# What one target asked of a 66-residue minibinder

Our target was the tRNA (guanine-N(1)-)-methyltransferase C-terminal domain-containing protein from Candidatus Cloacimonadota.

Target sequence: MTKLYLALVHYPVYNKYGKVIMTSIANLDIHDIARTAACYGIESYTIISPDPLQREMVGRILDFWDTNDALLYNPDRREALARVTCQESIEALISQITSQEGLQPIVITTTAREIPGQISFGDLDSLCAGSRPALLLFGTGYGLAEEIHRSADYILMPIKGTGSYNHLSVRSAVAIVLDRITSENINGRNHGYSANNRQRPNQNRLSRLSRRRYGQGPL

Starting binder: MTLLSEEAAEKILEASYVFRDSVKDEIDLIFRVDKDTGKRYVIAPGGNVYEVKTAEDLIEVNELNQ

Modelled complex:
Amino acid sequence: MTKLYLALVHYPVYNKYGKVIMTSIANLDIHDIARTAACYGIESYTIISPDPLQREMVGRILDFWDTNDALLYNPDRREALARVTCQESIEALISQITSQEGLQPIVITTTAREIPGQISFGDLDSLCAGSRPALLLFGTGYGLAEEIHRSADYILMPIKGTGSYNHLSVRSAVAIVLDRITSENINGRNHGYSANNRQRPNQNRLSRLSRRRYGQGPL
Amino acid sequence: MTLLSEEAAEKILEASYVFRDSVKDEIDLIFRVDKDTGKRYVIAPGGNVYEVKTAEDLIEVNELNQ
């Protein structure tokens, strides 16, 4: 099983009008994504912001949860937050993972938009079964800037619901992606799920995996 | 942290390519660093703009707008 890394990107991302902005790091995204990541055995959850004050805020929050008082009060939350870190850029994170693992990670971006050449969740699961570490990038705001998608190895297909609403919170998007790519690797669809539907093969041709340029993407 | 006056906030919103009414549809706080002064601002849904100077200011803005 490959090591899987997760990052939440605060810059460069889009606003509603397709302009590049920086978002402020939200406390709820720190806690909820950390808990989800811990549940799914994510190697590290990295919060990316180029602003040092933003990263300092995260550090103060993490330091609070690394105290003896927090350990006595909520040891489970301290455990979830232990794998949270900050980085100034995607490039710095890729370099850090490369140094730690001895291999460059496969970089996969996420988006709410449907475009040609995206990989399926089955394709992503297959990549995660390989030997290279994988890095999943999630965007805040109205999504990752186009240059991030252009630089990535793969772009994951969007999560589709049954209606026309397509504005999942990033916390929900993370949880859904992680559950879809780890359900086949968890002990027989553990936790009461039947095995009768989980073995459907991906019908897409594997030779179609490619990097794709990507337009402005709202969430 | 310092909540900006409506007039001062409008200048920050304009520089960030946002209109006050359109910020109500944003789900995330926008963060801006003024290139010339180094001052940092958080733009909240609804159009309130806060000048922030410290990590504690950021925590406070987070709590007000969660």

Everything here, structures and outcomes alike, was computed rather than measured: a model judged how well each interface should hold.

## 1. I27P and N62D

The first mutant was built on the starting design, our first reference. I27, in a loop, had no lasting contact with the target. N62, on the third helix, used its side chain to hydrogen-bond to the backbone of target I25 and N27, and it also rested on target A26.

This mutant came out ahead in the prediction and became the reference. P27 now lay against target G141 and Y142. D62 kept its bond to the N27 backbone but lost the one to I25. Nearby, E26 gained contact with target N15. Proline's nonpolar ring may suit the aromatic Y142, though the two mutations were never separated.

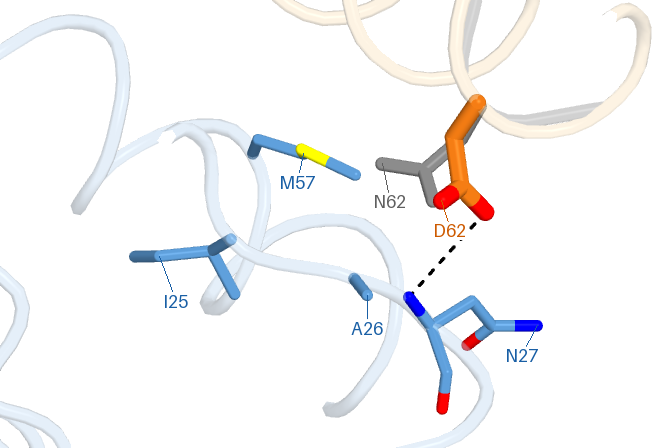
Close-up of N62D, with the old side chain in gray, the new one in orange and target residues I25, A26, N27 and M57 in blue. The close-ups each come from a single predicted structure, whose polar contacts are dashed; the description keeps to bonds found in a majority of the models.

## 2. Y17F, D25A, A55V and L58E

Y17 sat against target K19. D25 formed a salt bridge with target K16, and its backbone hydrogen-bonded to target Y142. On the third helix, A55 nestled against target E56, M57 and R60, while L58 covered target L53, Q54 and M57.

The modelled interface deteriorated badly, so the reference stayed. The model could not place this mutant dependably, which leaves no new contacts to describe. One plausible contributor was L58E, which put a charge where leucine had met the nonpolar L53 and M57.

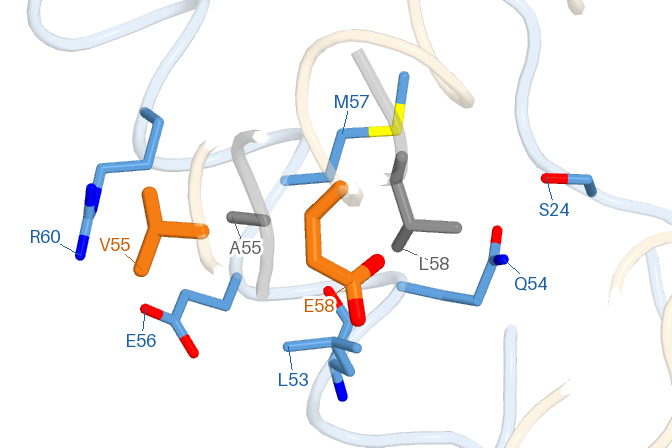
A55V and L58E, laid onto the earlier design's pose, beside target S24, L53, Q54, E56, M57 and R60.

## 3. Y17G, D28S, F31Y and A44D

Y17 still sat against target K19. D28 touched target T23 and hydrogen-bonded through its side chain to the G141 backbone, with the like-charged target D29 close by. F31, on the first strand, paired backbone to backbone with target M22 and covered M22, S24, D51 and Q54. A44 had no steady contact.

The prediction barely moved, and the reference was kept. Y31 held all of F31's contacts, reached target T23 and added a hydrogen bond to D51. S28 kept its bond to G141, and the backbone of G17 bonded to target N15. D25, however, lost its packing against K16. Gains and losses may simply have cancelled.

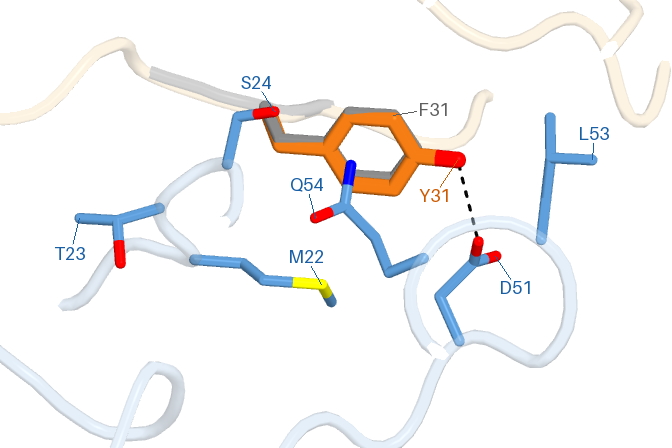
Close-up of F31Y with target M22, T23, S24, D51, L53 and Q54.

## 4. S22W, A55I, L58H and D62T

S22, on the second helix, rested on target Y17. A55 and L58 held the helix contacts already described, and D62 bonded to the N27 backbone while touching A26.

This mutant ranked far lower in the prediction, and the reference stood. Again there was no trustworthy placement to read. Tryptophan is much larger than serine, so crowding against Y17 may have contributed, but three other mutations came with it.

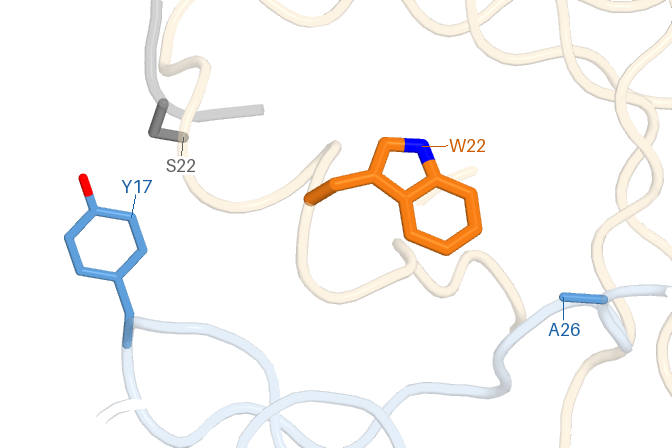
S22W, laid onto the earlier design's pose, with target Y17 and A26.

## 5. S16A and F31Y

This was a smaller set. S16, on the first helix, had no steady contact with the target. F31 was the strand residue over M22, S24, D51 and Q54.

The predicted effect was close to nil, so the reference did not change. Y31 again gained target T23 and a hydrogen bond to D51, while R40 lost its packing against D51. The new polar contact may have been offset by that loss.

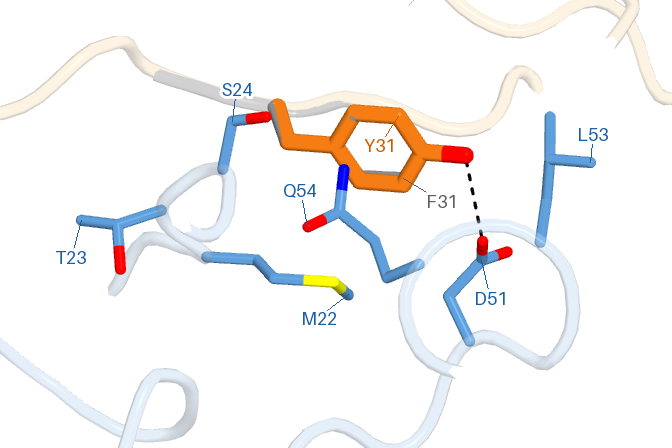
F31Y in close-up, with target M22, T23, S24, D51, L53 and Q54 drawn.

## 6. V18S, L29S, R40L and Q66Y

V18 made only slight contact with target N15. L29 paired backbone to backbone with target S24. R40, on the second strand, formed a salt bridge with target D51 and lay against L53. Q66, at the chain's end, had no steady contact.

This mutant was predicted to impair binding severely, and the reference remained. The binder settled into a different pose: S29 paired with target N27 instead, L40 only grazed M57 and R60, and Y66 found L28, H31, D32 and R77. Leucine cannot replace arginine's charge opposite D51, which may be part of the reason.

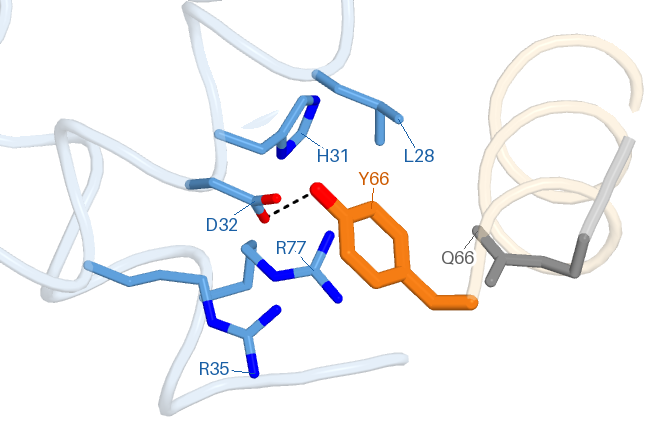
Q66Y, with the old binder laid onto the new pose, and target L28, H31, D32, R35 and R77.

## 7. L29R and A55M

L29 offered its backbone pairing with target S24, and A55 its close fit against E56, M57 and R60.

The mutant came out far behind in the prediction, leaving the reference in place. No reliable pose emerged. Methionine is much bulkier than alanine and may not have fitted the space at position 55, but L29R could equally have mattered.

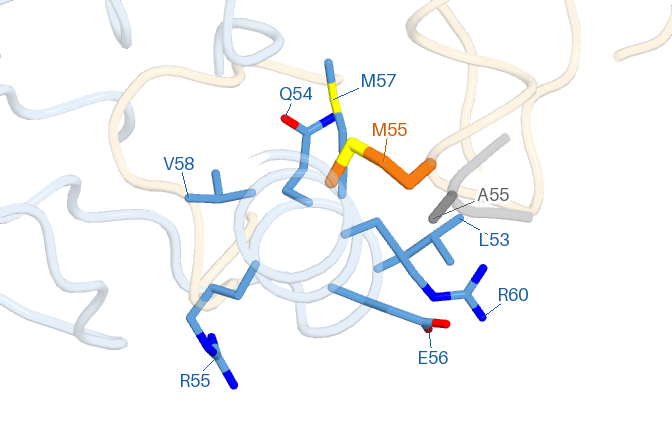
A55M, laid onto the earlier design's pose, near target L53, Q54, R55, E56, M57, V58 and R60.

## 8. Y17F, D25T, I30L and V42A

Y17 contacted target K19, and D25 held K16 and Y142. I30, on the first strand, lay against target I21. V42, on the second, made slight contact with S24.

The predicted effect was strongly negative, and the reference held. The model gave no dependable placement. Threonine has no charge to offer K16, which may have hurt; the other three changes cannot be ruled out.

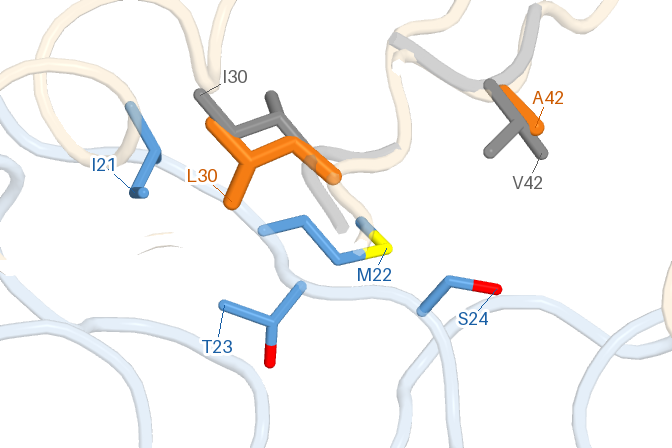
I30L and V42A, laid onto the earlier design's pose, with target I21, M22, T23 and S24.

## 9. A55D and Q66I

A55 was the small helix residue against target E56, M57 and R60. Q66 had no steady contact to lose.

The modelled interface deteriorated sharply, so the reference carried on. New contacts could not be read with any trust. Since Q66 had been idle, suspicion leans towards A55D: aspartate is larger than alanine, and charged as well.

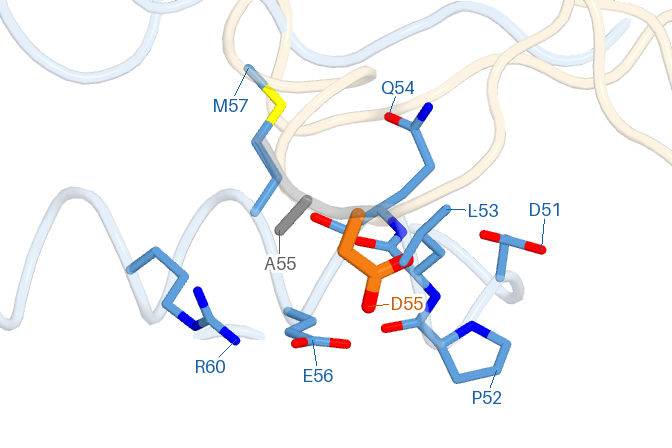
A55D, laid onto the earlier design's pose, with target D51, P52, L53, Q54, E56, M57 and R60.

## 10. D25E, A55V, E56D and I59T

D25 and A55 had their usual contacts. E56 formed a salt bridge with target R60, and I59 lay against target M57 and I61.

This mutant ranked far lower in the prediction, and the reference was unchanged. This time the pose was readable. E25 and D56 kept their salt bridges, but E25 lost the backbone bond to Y142, V55 lost R60, and T59 only brushed M57. Threonine is smaller and more polar than isoleucine, so weaker nonpolar packing may have contributed.

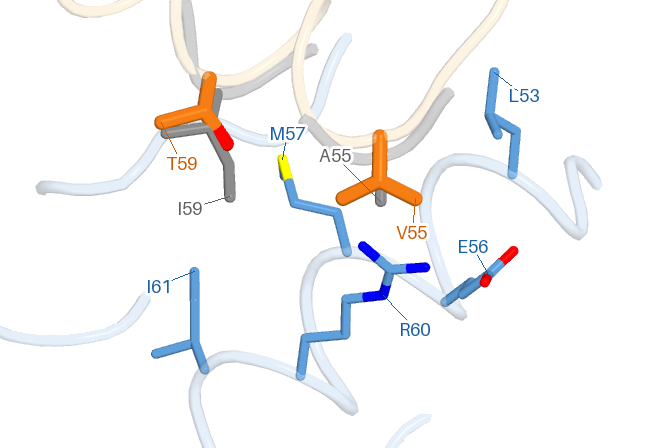
Close-up of A55V and I59T with target L53, E56, M57, R60 and I61.

## 11. D25Y, E26R, R40E and L58Q

D25 paired with target K16. E26 touched target N15 and Y142, and its side chain bonded to the K16 backbone. R40 paired with D51, and L58 covered L53, Q54 and M57.

Binding was predicted to be heavily impaired, and the reference stayed. No pose could be relied on. R40E would have set a negative charge near the negative D51, a likely source of repulsion, though not an isolated one.

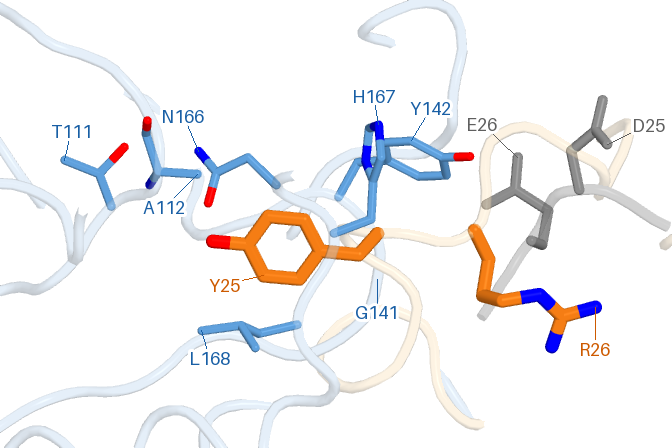
E26R and D25Y, laid onto the earlier design's pose, with target T111, A112, G141, Y142, N166, H167 and L168.

## 12. P27K, F31A, E56D and I59F

P27 lay on target G141 and Y142, F31 on M22, S24, D51 and Q54, and I59 on M57 and I61. E56 held its salt bridge with R60.

The mutant came out behind in the prediction, plainly but not drastically, so the reference survived. K27 lost G141. A31 kept its backbone pairing with M22 but lost D51 and Q54. F59 actually gained contacts, with R60, R213 and Y214, and D56 added R213. Alanine's small side chain at position 31 may have cost more than those gains returned.

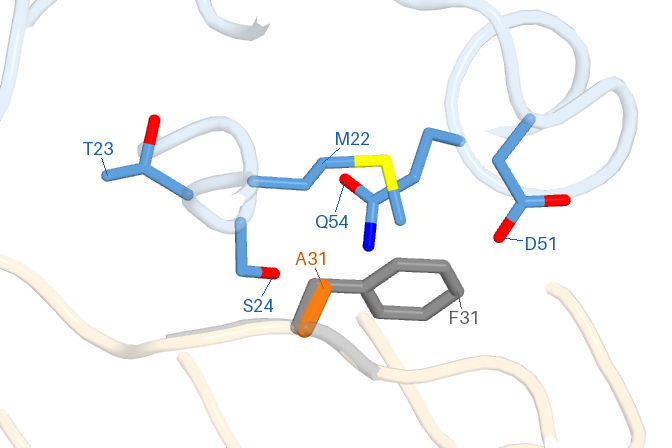
Close-up of F31A with target M22, T23, S24, D51 and Q54.

## 13. D25V, E26L, E56Q and I59M

D25 and E56 held salt bridges with target K16 and R60. E26 contacted N15, Y142 and the K16 backbone, and I59 covered M57 and I61.

The prediction fell a long way, and the reference stood. There was no dependable pose. Valine and glutamine both gave up negative charges that had faced positive target residues, a plausible part of the loss.

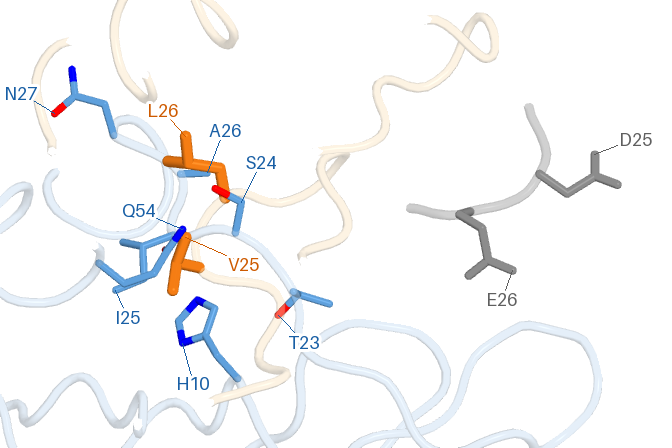
E26L and D25V, laid onto the earlier design's pose, with target H10, T23, S24, I25, A26, N27 and Q54.

## 14. S16A, Y17G, V18L and F31Y

Three of these had appeared before; V18L was new. S16 had no steady contact, Y17 sat on target K19, V18 only skimmed N15, and F31 covered its strand-side patch.

The modelled interface improved, and this mutant became the reference. L18 now lay against K19, taking over from residue 17, whose glycine made only slight contact. The backbone of A16 bonded to K19, and Y31 again bonded to D51. D25 and R40 lost some packing. Leucine's larger nonpolar side chain may help cover K19, but the gain belongs to the set.

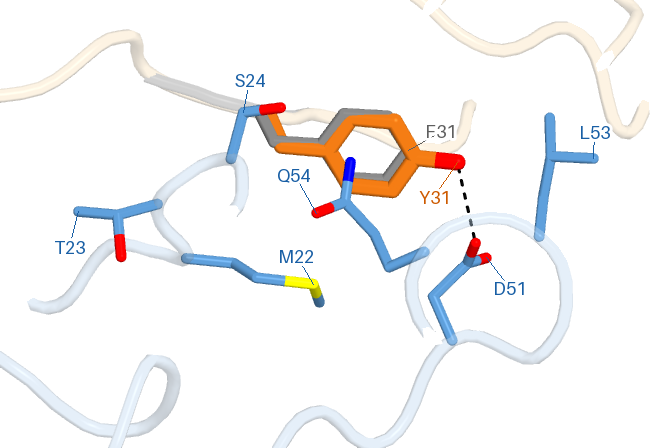
F31Y in this mutant, close up, with target M22, T23, S24, D51, L53 and Q54.

## 15. F19N, K35P, K53E and E63R

F19, K35 and E63 had no steady contact with the target, and K53 only skimmed target L53.

This mutant ranked higher in the prediction and replaced the reference. Yet N19, P35 and R63 still had no steady contact, and E53 touched L53 as lightly as before. The contacts do not explain the gain.

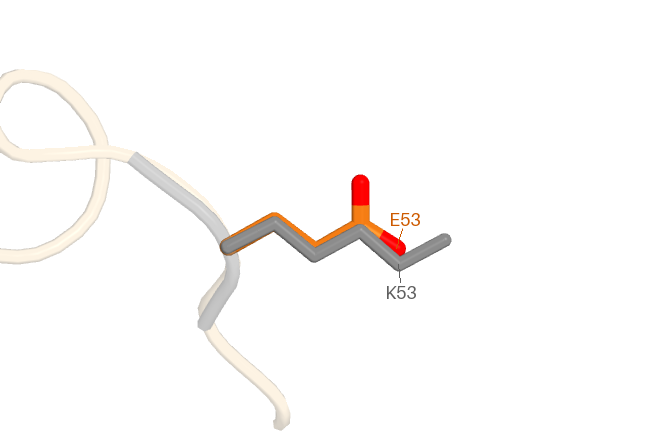
Close-up of K53E, with no target residue near enough to be drawn.

## 16. D21W, E26D, I30Q and R40I

D21 made slight contact with target Y17. E26 held N15, Y142 and the K16 backbone, I30 lay on I21, and R40 paired with D51 while touching L53.

The predicted effect was strongly negative, and the reference was retained. The model offered no reliable pose. Isoleucine cannot form R40's salt bridge with D51, which may account for some of the damage.

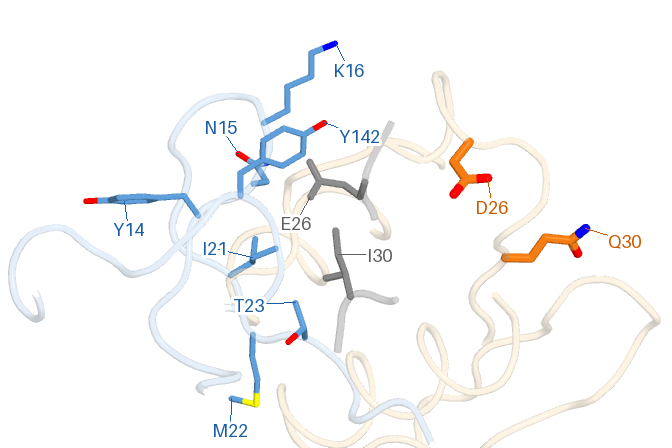
E26D and I30Q, laid onto the earlier design's pose, with target Y14, N15, K16, I21, M22, T23 and Y142.

## The best design

The mutant from trial 15 finished as the overall best, with a far better prediction than the starting design. It combined the mutations of trials 1, 14 and 15.

Final binder: MTLLSEEAAEKILEAAGLNRDSVKDEPDLIYRVDPDTGKRYVIAPGGNVYEVETAEDLIEVDRLNQ

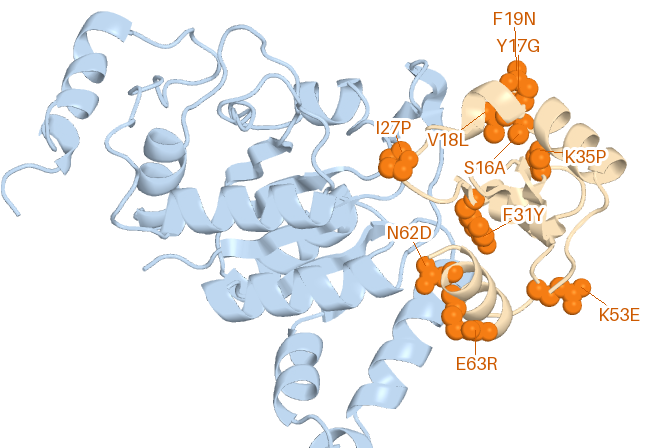
The whole final complex, target pale blue and binder pale orange, with the side chains that differ from the start as orange spheres.

## What this target wants from a binder

The predictions favored a third helix with a small residue at 55 and nonpolar ones at 58 and 59, facing target L53, M57 and I61. Every larger residue tried at A55 sat in a losing set, as did every polar replacement of L58 and all three changes at I59. E56 belonged there too, paired with R60.

On the strands, an aromatic residue at 31 was favored: tyrosine was tolerated or part of a gain, while alanine appeared in a weaker set. R40 opposite D51 was best left alone, as were L29 and I30.

In the loop, D25 and E26 were best kept. Even D25E, which preserved the charge, fell in a losing set, so charge alone may not be enough. P27 and D62 arrived together in a gain, and L18 came with another.

What to avoid, then, is bulk at 55, polarity at 58, and lost or reversed charge at 40. Most of these changes were tested in groups, so treat them as strong hints rather than isolated effects.